# Fitting a minibinder to a response regulator surface

How can a small β-sheet cover a greasy patch while also satisfying the polar groups around it? This site, on a response regulatory domain-containing protein from a Verrucomicrobiota bacterium, mixes nonpolar helical side chains with charged residues and loops of exposed backbone. Burying hydrocarbon is generally favorable, but stripping water from a polar group is costly unless a new partner replaces it.

All structures and binding outcomes here are computed predictions, and none is measured in an experiment.

Target sequence: MSDHILVVDDEAPTRELLSIYFKRRGCTVSTASTGADALRLVNELPIHLVILDINLGEKASGLDLLEPIKKSRPNVPIILFSGIGLDEKTLQEARQKGAVGYLNKTQPLDQMWAEVQRALHV

Starting minibinder, 74 residues: MSEFLSKLSPRAAREFLRAVREVPEDGSVEIVLEGRRYRVYVLRLDDTVLIVAYFFKGGELEPRAVKLPRSALQ

This is the structural model for those sequences.
């Protein structure tokens, strides 16, 4: 069975890009556009890694999903995903809440893949 | 024609398509069109090409998807 990645992002083009790319790398991919759907899917599906956008729209932050996801699935790595740089306080908060990595949306796709592979082998 | 492409001048649209054509495999390129910087990802599928262009608006990175038949890039 392939590794199962959950991509959490409120922007449809990003979900489509990452879904197609990671599927071509041999993964199973599920997507969620909201925190509620992300939590539901983490509980319902055999998710091996979560890619979690920090900005989930007007009233939701991906940082707020770290603790609930880790409570539900303590052994599933979570990589944060953002289009902007994070300050040091935000990065420290993310690590304390259980994030294992961080990706910038402007990185080359092969660098994103390398971070996913690293996290899956932890 | 995608909404993203239709909002570019004809010159900028031609420059966009030329840049996409030059991405040889699944990859990306950075381009400037009409004074705005984009990071453009290109995934080449069987009959289509998925293009996702990211740009900053209001301090956030926004994506736009463009789907073209492969023949449109020959």
């Amino acid at each position: 069975m392939s590794d199962h990645i959950l991509v959490v992002d409120d922007e449809a083009p990003t979900r489509e890009l990452l879904s197609i790319y990671f599927k071509r790398r041999g993964c199973t991919v599920s997507t969620a556009s909201t925190g509620a759907d992300a939590l539901r899917l983490v509980n319902e599906l055999p998710i091996h890694l979560v890619i979690l956008d920090i900005n989930l729209g007007e009233k939701a932050s991906g940082l707020d999903l770290l603790e609930p996801i880790k409570k539900s699935r303590p052994n599933v790595p979570i990589i944060l995903f953002s289009g902007i740089g994070l300050d040091e306080k935000t990065l420290q908060e993310a690590r304390q809440k259980g994030a294992v990595g961080y990706l910038n949306k402007t990185q080359p796709l092969d660098q994103m893949w390398a971070e996913v592979q690293r996290a899956l082998h932890v | 024609m995608s909404e993203f492409l239709s909002k570019l001048s004809p010159r900028a649209a031609r420059e966009f398509l030329r840049a996409v054509r030059e991405v040889p495999e699944d990859g990306s390129v950075e381009i400037v069109l009409e004074g705005r910087r984009y990071r453009v990802y290109v995934l080449r599928l069987d009959d289509t090409v998925l293009i996702v262009a990211y740009f900053f608006k209001g301090g956030e990175l926004e994506p736009r998807a463009v789907k073209l038949p492969r023949s449109a890039l020959q």

Each candidate is made from the current lead and compared with it, beginning with the starting design. Target residues are labelled as such, and all others belong to the binder.

## Tyr41Ile+Gly59Trp+Ala65Ile

Suppose these swaps enter the starting design. What happens to binding?

Prediction: Binding stays about level, and the swaps are not kept. On strand 2, Ile41 still meets target Leu17 and Leu109 but lacks tyrosine's hydrogen bonds to the backbone of target Lys105, Thr106 and Gln107. Loop residue Trp59 rests against target Ile84, which glycine only grazes, and Ile65 stays on target Pro13. Added packing may offset the lost bonds.

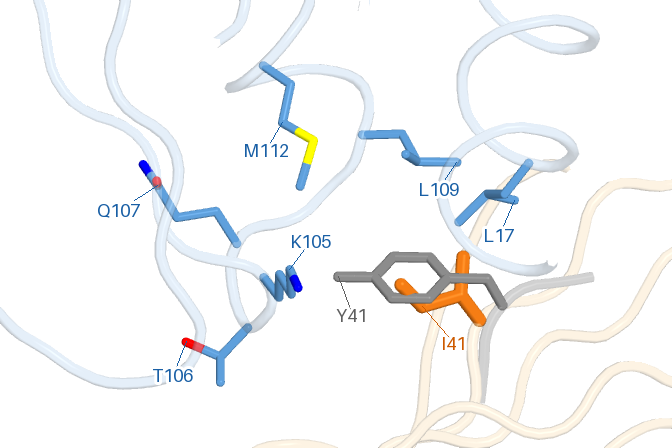
Tyr41Ile, with the old side chain gray, the new one orange, and target residues including Leu17, Lys105 and Leu109 blue. Only one of the repeated predictions is pictured each time, with dashes for its possible hydrogen bonds; a bond that most other predictions lack is treated as absent in the text.

## Arg64Met+Ala65Ile+Lys67Thr

If the current lead acquires these strand 4 swaps, which way does binding move?

Prediction: Sharply downward. Thr67 cannot replace lysine's salt bridge to target Glu16, and Met64 gives up a marginal touch on target Pro13. Ile65 spreads from target Pro13 onto Glu16. Crowding a carboxylate with hydrocarbon while removing its charged partner plausibly contributes to the loss.

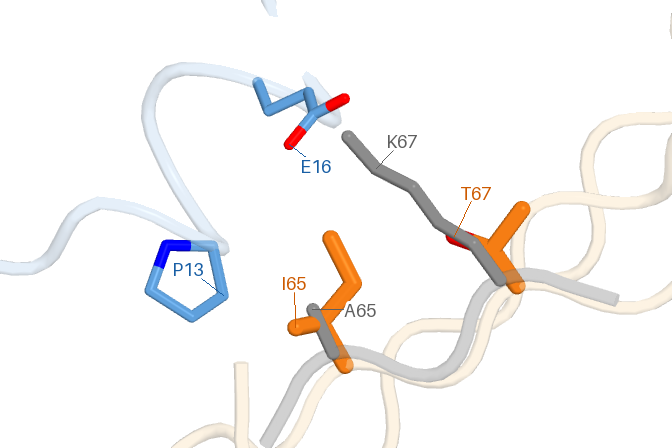
Ala65Ile+Lys67Thr beside target Pro13 and Glu16.

## Leu50Lys+Leu61Ala+Lys67Gln

Does this combination help binding, hurt it, or leave it alone?

Prediction: It hurts. The salt bridge to target Glu16 passes from position 67 to Lys50 on strand 3, so the acid still has a partner. On strand 4, Ala61 reaches target Gly83 and Lys105 but loses leucine's contact with target Thr106. Either the thinner packing or the relocated charge could be responsible.

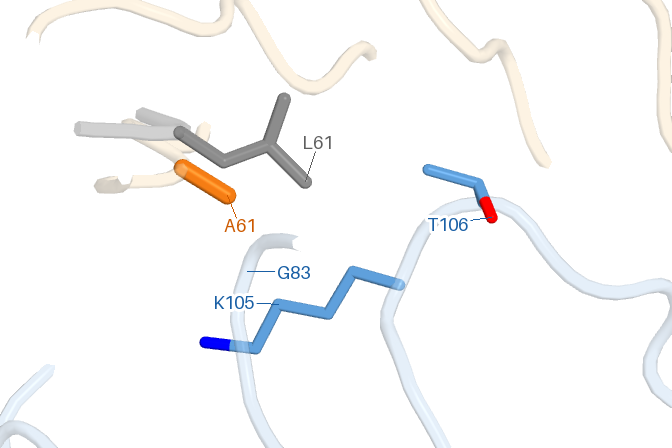
Leu61Ala beside target Gly83, Lys105 and Thr106.

## Arg44Gly+Leu45Phe+Leu50Gln+Phe56Ile

How do these swaps affect the thermodynamic favorability of binding?

Prediction: It falls steeply. Gln50 only skims target Glu16, where leucine packs, and Ile56 on strand 3 loses the ring's contact with target Ile84. Phe45 stays against target Ile20. Gly44 preserves a backbone hydrogen bond to target Arg24, though glycine may loosen strand 2 and compound the poorer packing.

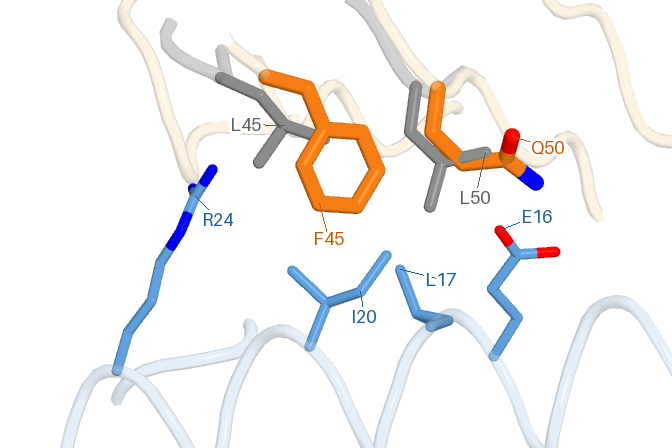
Leu50Gln+Leu45Phe with target Glu16, Leu17, Ile20 and Arg24.

## Glu25Gln+Tyr41His+Tyr54Met+Glu62Val

What does this set do to the strength of the complex?

Prediction: It strengthens the complex, and this candidate becomes the current lead. His41 keeps target Leu17 and Leu109 covered, retaining only the hydrogen bond to the backbone of target Lys105. On strand 3, Met54 trades tyrosine's hydrogen bond with target Thr14 for packing against target Lys105. Elsewhere, Ser28 on strand 1 now meets target Pro108 and bonds to the backbone of target Leu109.

Positions 25 and 62 have no lasting target contact before or after. A better seat along the target loop may explain the gain, but no single swap can take the credit.

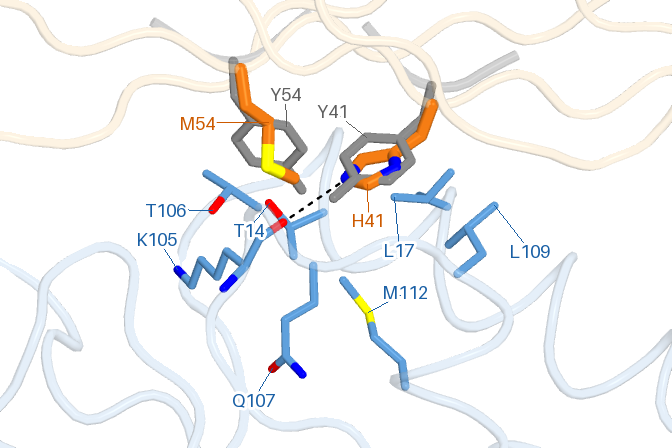
Tyr41His+Tyr54Met among target Thr14, Leu17, Lys105 and Leu109.

## Arg39Ile+Val42Asp+Phe56Trp

True or false: these swaps cost the binder some of its binding.

Prediction: True, a great deal. On strand 2, Ile39 still touches target Thr106 but loses arginine's bond to its backbone. Trp56 leaves target Gly83 and Ile84 for Thr106, and Ser28 loses its hold. Asp42 has no stable target contact, where valine brushes target Leu109. Aspartate suits β-strands poorly, so it may also unsettle the sheet.

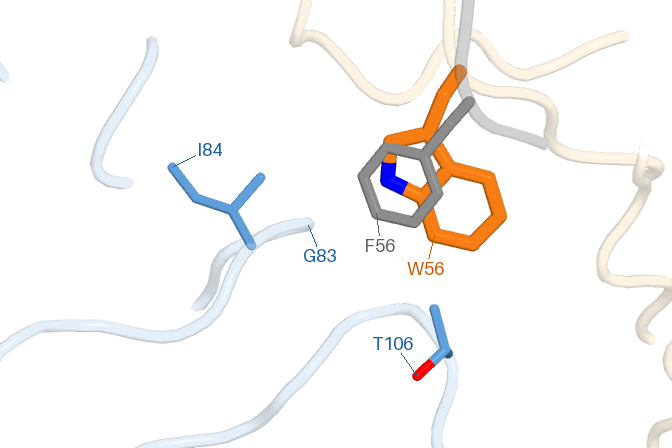
Phe56Trp near target Gly83, Ile84 and Thr106.

## Ser28Glu+Leu50Phe+Glu60Arg

Suppose the current lead takes on these swaps. What happens to binding?

Prediction: Binding stays roughly put, so the current lead stands. Glu28 reproduces serine's contacts. Phe50 extends leucine's reach from target Glu16 to Leu17 and Ile20, and Arg60, replacing a disengaged glutamate, grazes target Asp10 and Asn55. His41 shifts from target Leu109 to Thr106. The contacts do not clearly explain why broader coverage brings no gain.

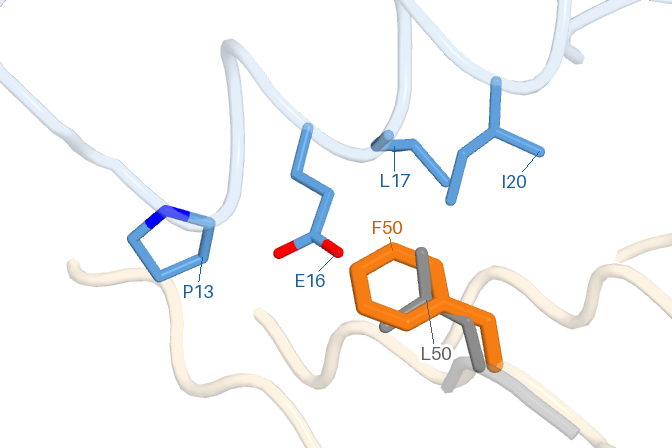
Leu50Phe with target Pro13, Glu16, Leu17 and Ile20.

## Gly27Tyr+Val52Leu+Pro63Ser

In a candidate carrying these swaps, which direction does binding take?

Prediction: Far downward, most likely. Pro63 on strand 4 nestles against target Glu11 and Pro13, whereas serine hardly reaches the glutamate. Leu52 keeps target Leu17 and adds Pro13, while Tyr27, like glycine, scarcely meets target Leu109. Losing proline's compact, rigid ring is a plausible cause, though the larger side chains may also strain the binder.

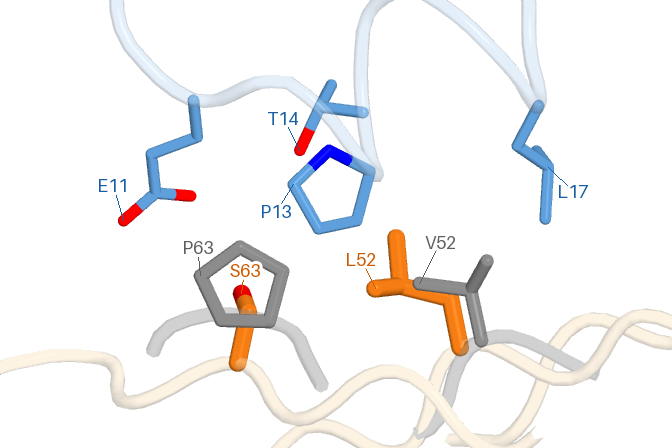
Val52Leu+Pro63Ser beside target Glu11, Pro13, Thr14 and Leu17.

## Ser28Tyr+Leu43Val+Val52Phe+Phe56Tyr

Is this combination helpful, harmful or neutral?

Prediction: Very harmful. No reliable bound arrangement emerges, so the new contacts are unknown. In the current lead, Leu43 on strand 2 covers target Leu17, Ile20 and Tyr21, and Val52 on strand 3 shares target Leu17. Shrinking one while enlarging the other may spoil that fit. The loop contacts of Ser28 and Phe56 are also at stake.

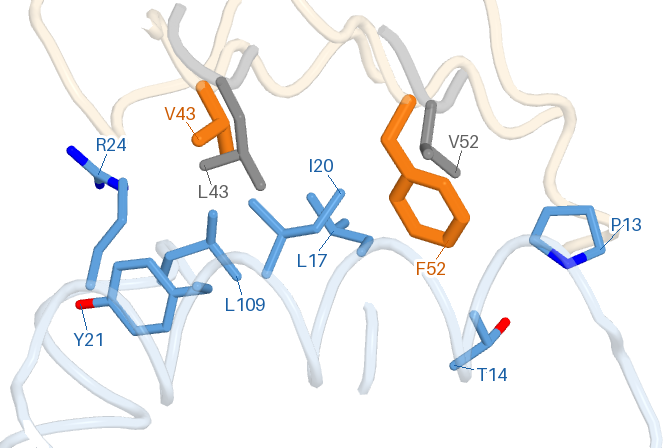
Leu43Val+Val52Phe with target Pro13, Leu17, Ile20 and Tyr21.

## Asp26Lys+Arg44Lys+Leu61Phe+Pro63Leu

How does the favorability of binding respond to these swaps?

Prediction: It drops greatly, and the binder cannot be placed with confidence. Lys26 puts a positive charge where aspartate on strand 1 pairs with target Arg24, which suggests repulsion. Arg44's bond to that residue uses backbone atoms, which lysine shares. Bulkier residues at 61 and 63 may also disturb the seating of strand 4.

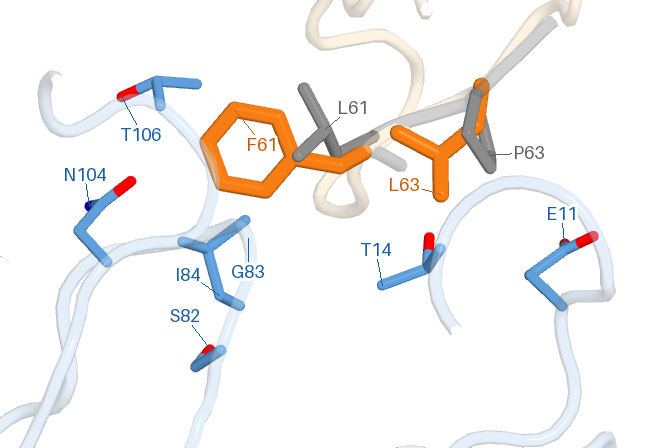
Leu61Phe+Pro63Leu, laid onto the earlier design's pose, near target Glu11, Thr14, Gly83 and Thr106.

## Arg39Thr+Arg44Glu+Leu61Gln+Pro63Gln

What do these swaps do to the strength of the complex?

Prediction: They weaken it severely. Gln61 bonds to the backbone of target Gly83 but abandons target Lys105 and Thr106. Gln63 keeps proline's partners and adds hydrogen bonds to target Thr14. Thr39 loses the bond to target Thr106, while Glu44 retains its backbone link. The new hydrogen bonds may simply replace bonds to water, leaving lost packing and rigidity uncompensated.

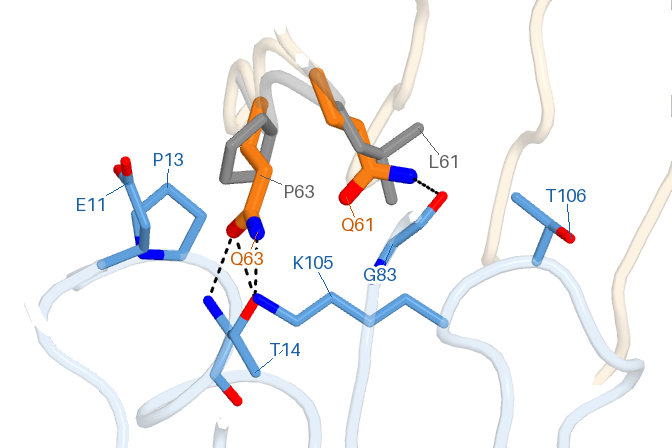
Pro63Gln+Leu61Gln among target Pro13, Thr14, Gly83 and Lys105.

## Ser28Tyr+Leu43Asp+Leu61Asn

True or false: this candidate gives up some binding.

Prediction: True, and the loss is large. Its placement is too uncertain to assign contacts, including those of Tyr28. Both leucines give way to polar residues, and Asp43 would bring a carboxylate to the nonpolar patch of target Leu17, Ile20 and Tyr21. Burying that charge is probably expensive.

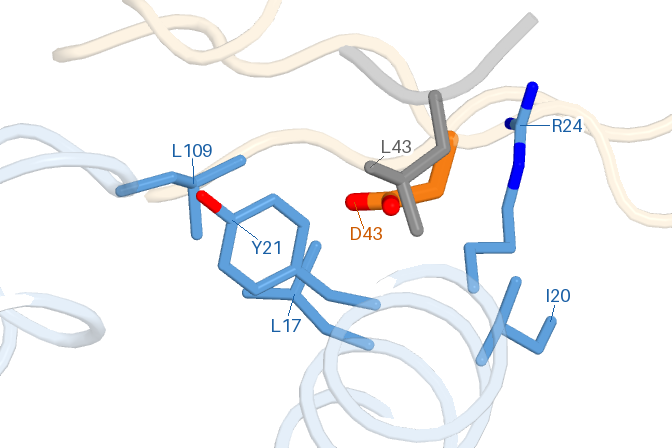
Leu43Asp, superimposed on the earlier design's pose, with target Leu17, Ile20 and Tyr21.

## Ser28Asp+His41Lys+Leu50Thr+Leu61Phe

Once these swaps are introduced, what happens to binding?

Prediction: Binding decreases markedly. Asp28 keeps serine's contacts, Lys41 moves its hydrogen bond from the backbone of target Lys105 to that of Gln107, and Thr50 shifts from target Glu16 to Ile20. Phe61 gains a backbone bond with target Gly83 but stops packing there and on target Lys105. Phe56 also leaves target Ile84. A poorer fit across these loops may be the cost.

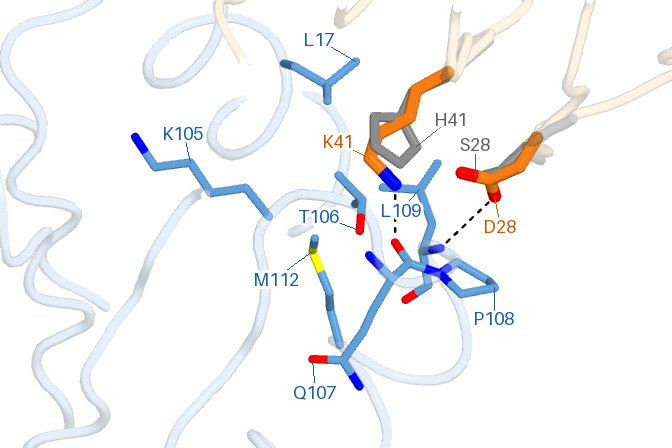
His41Lys+Ser28Asp near target Leu17, Lys105, Gln107 and Pro108.

## Asp26Tyr+Gly27Trp+Arg39Thr+Pro63Trp

If the current lead acquires this set, where does binding go?

Prediction: A long way down. Tyr26 gains contacts with target Leu109 and Asp110 but forfeits the salt bridge to target Arg24. Trp27 lands on target Pro108 as Ser28 disengages, and Thr39 lacks arginine's bond to target Thr106. Trp63 reaches only the partners proline already has. The added bulk seems to displace useful interactions.

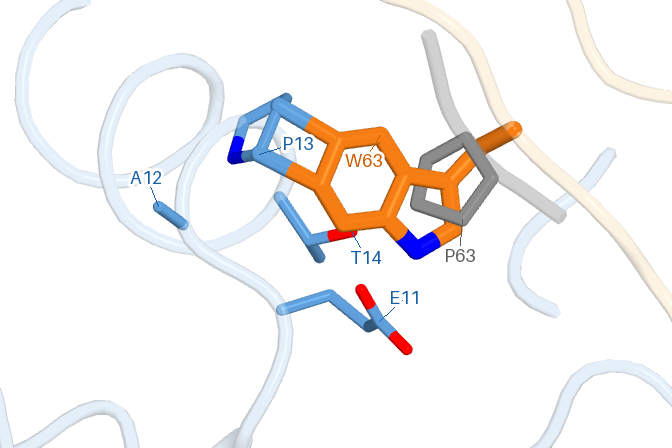
Pro63Trp beside target Glu11, Ala12, Pro13 and Thr14.

## Gly27Arg+Ser28Met+Val42Ala

How does this candidate rate: a help, a hindrance or neither?

Prediction: A major hindrance. Arg27 forms a new salt bridge with target Asp110, but Asp26 loses its own with target Arg24 and bonds to the backbone of target Leu109 and Asp110. Met28 keeps target Pro108 without serine's hydrogen bond, and Ala42 loses a faint touch on target Leu109. Replacing glycine may pull strand 1 into a less favorable position.

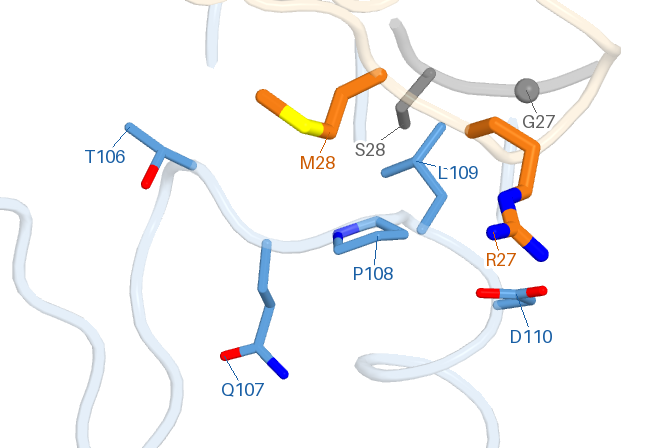
Ser28Met+Gly27Arg along target Pro108, Leu109 and Asp110.

## Ser28Glu+Arg39Phe+Leu50Phe

How is the thermodynamic favorability of binding affected here?

Prediction: It goes up, and this candidate becomes the current lead. Phe50 spans target Glu16, Leu17 and Ile20, where leucine meets only the first. Phe39 lies against target Thr106 without arginine's hydrogen bond, Glu28 preserves serine's contacts, and Leu43 gains target Leu109.

The neutral Ser28Glu+Leu50Phe+Glu60Arg candidate shares two of these swaps. The difference therefore points to gaining Phe39, keeping Glu60, or both, so Phe50 cannot be credited alone.

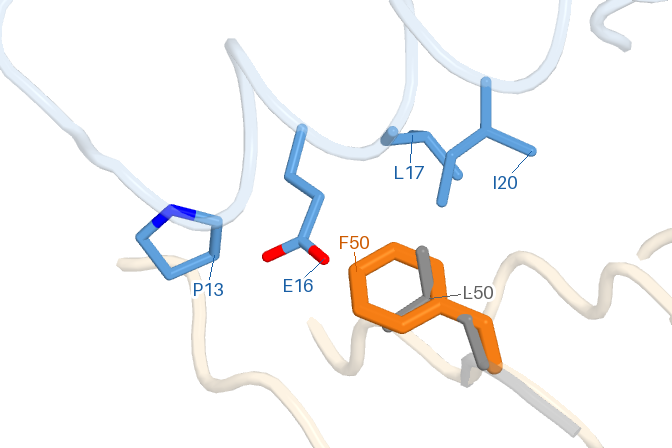
Leu50Phe facing target Pro13, Glu16, Leu17 and Ile20.

## Glu28Lys+Phe39Trp+Leu43Ile+Leu45Phe

What effect does this set have on the strength of the complex?

Prediction: It weakens it. Ile43 and Trp39 keep their predecessors' partners. Lys28 bonds to the backbone of target Thr106 in place of Leu109, and loop residue Phe45 moves from target Arg24 to Ile20. His41 loses target Leu109 and Phe56 loses target Gly83, suggesting that changes of shape spread across the sheet.

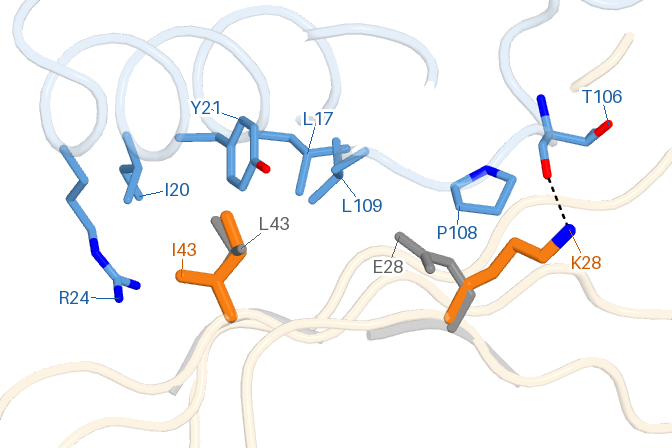
Leu43Ile+Glu28Lys with target Leu17, Tyr21, Thr106 and Leu109.

## Glu28Trp+Leu45Ile+Phe50Tyr+Lys67Gln

True or false: these swaps reduce binding to the target.

Prediction: True, binding is reduced. Tyr50 keeps the ring's packing and adds a bond to the backbone of target Pro13, but Gln67 drops the salt bridge to target Glu16. Trp28 redirects its hydrogen bond from target Leu109 to Thr106, and Ile45 leaves target Arg24 for Ile20. The lost polar links may outweigh the new ones.

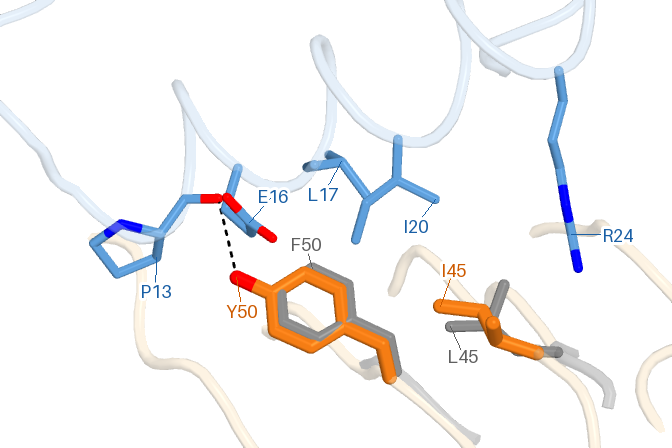
Phe50Tyr+Leu45Ile beside target Pro13, Glu16, Ile20 and Arg24.

## Glu28Tyr+His41Tyr+Leu43Ala+Phe50Met

Suppose these swaps are made together. What happens to binding?

Prediction: Binding decreases sharply. Ala43 is too short to cover target Leu17, Ile20, Tyr21 and Leu109 as leucine does, and Met50 also releases target Leu17. Tyr41 adds a bond to the backbone of target Gln107, while Tyr28 switches its bond from target Leu109 to Thr106. Uncovering the nonpolar patch is the likeliest explanation.

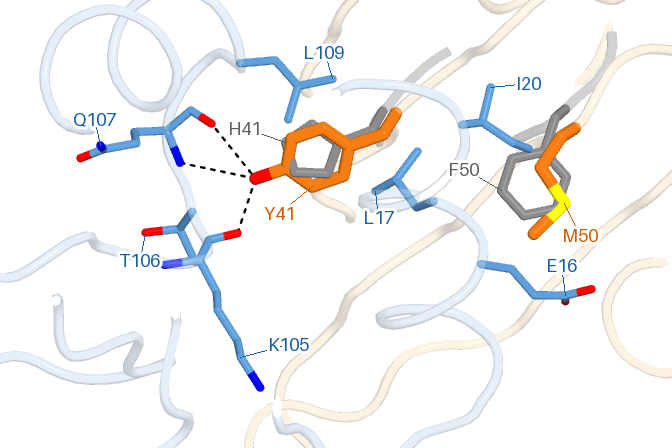
His41Tyr+Phe50Met among target Glu16, Leu17, Lys105 and Gln107.

## The resulting design

The overall best combines Glu25Gln+Tyr41His+Tyr54Met+Glu62Val with Ser28Glu+Arg39Phe+Leu50Phe. It is predicted to bind far better than the starting design, and its interface is modelled with confidence.

Final sequence: MSEFLSKLSPRAAREFLRAVREVPQDGEVEIVLEGRRYFVHVLRLDDTVFIVAMFFKGGELVPRAVKLPRSALQ

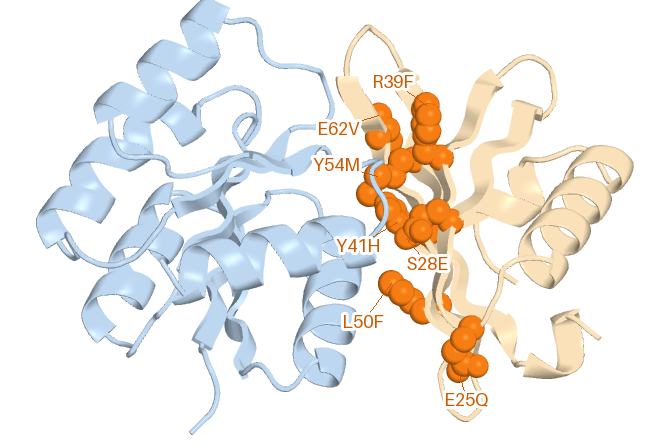
The whole final complex, with the target pale blue, the binder pale orange, and side chains that differ from the start as orange spheres.

## What this target wants from a binder

Because the swaps come in groups, preferences at single positions are inferences. The predictions favor a closely fitted nonpolar center, with Leu43, Phe50, Val52 and the ring of His41 gathered around target Leu17. Leucine looks best suited to position 43, and candidates with a shorter or charged residue there fare far worse.

Around the center, they favor Pro63 against target Glu11 and Pro13, and Leu61 against target Gly83, Lys105 and Thr106. Every candidate replacing either loses predicted binding, even with added hydrogen bonds. Phe39, Met54 and Phe56 supply further nonpolar cover for the loops, while His41 bonds to the backbone of target Lys105.

At the rim, the predictions favor complementary charges: Asp26 for target Arg24 and Lys67 for target Glu16. Position 28 suits a polar residue, such as serine or glutamate, that bonds to the backbone of target Leu109. They disfavor breaking those links, adding bulk at Gly27 or Val52, putting poor strand formers at Val42, and trading fitted packing for extra polar contacts.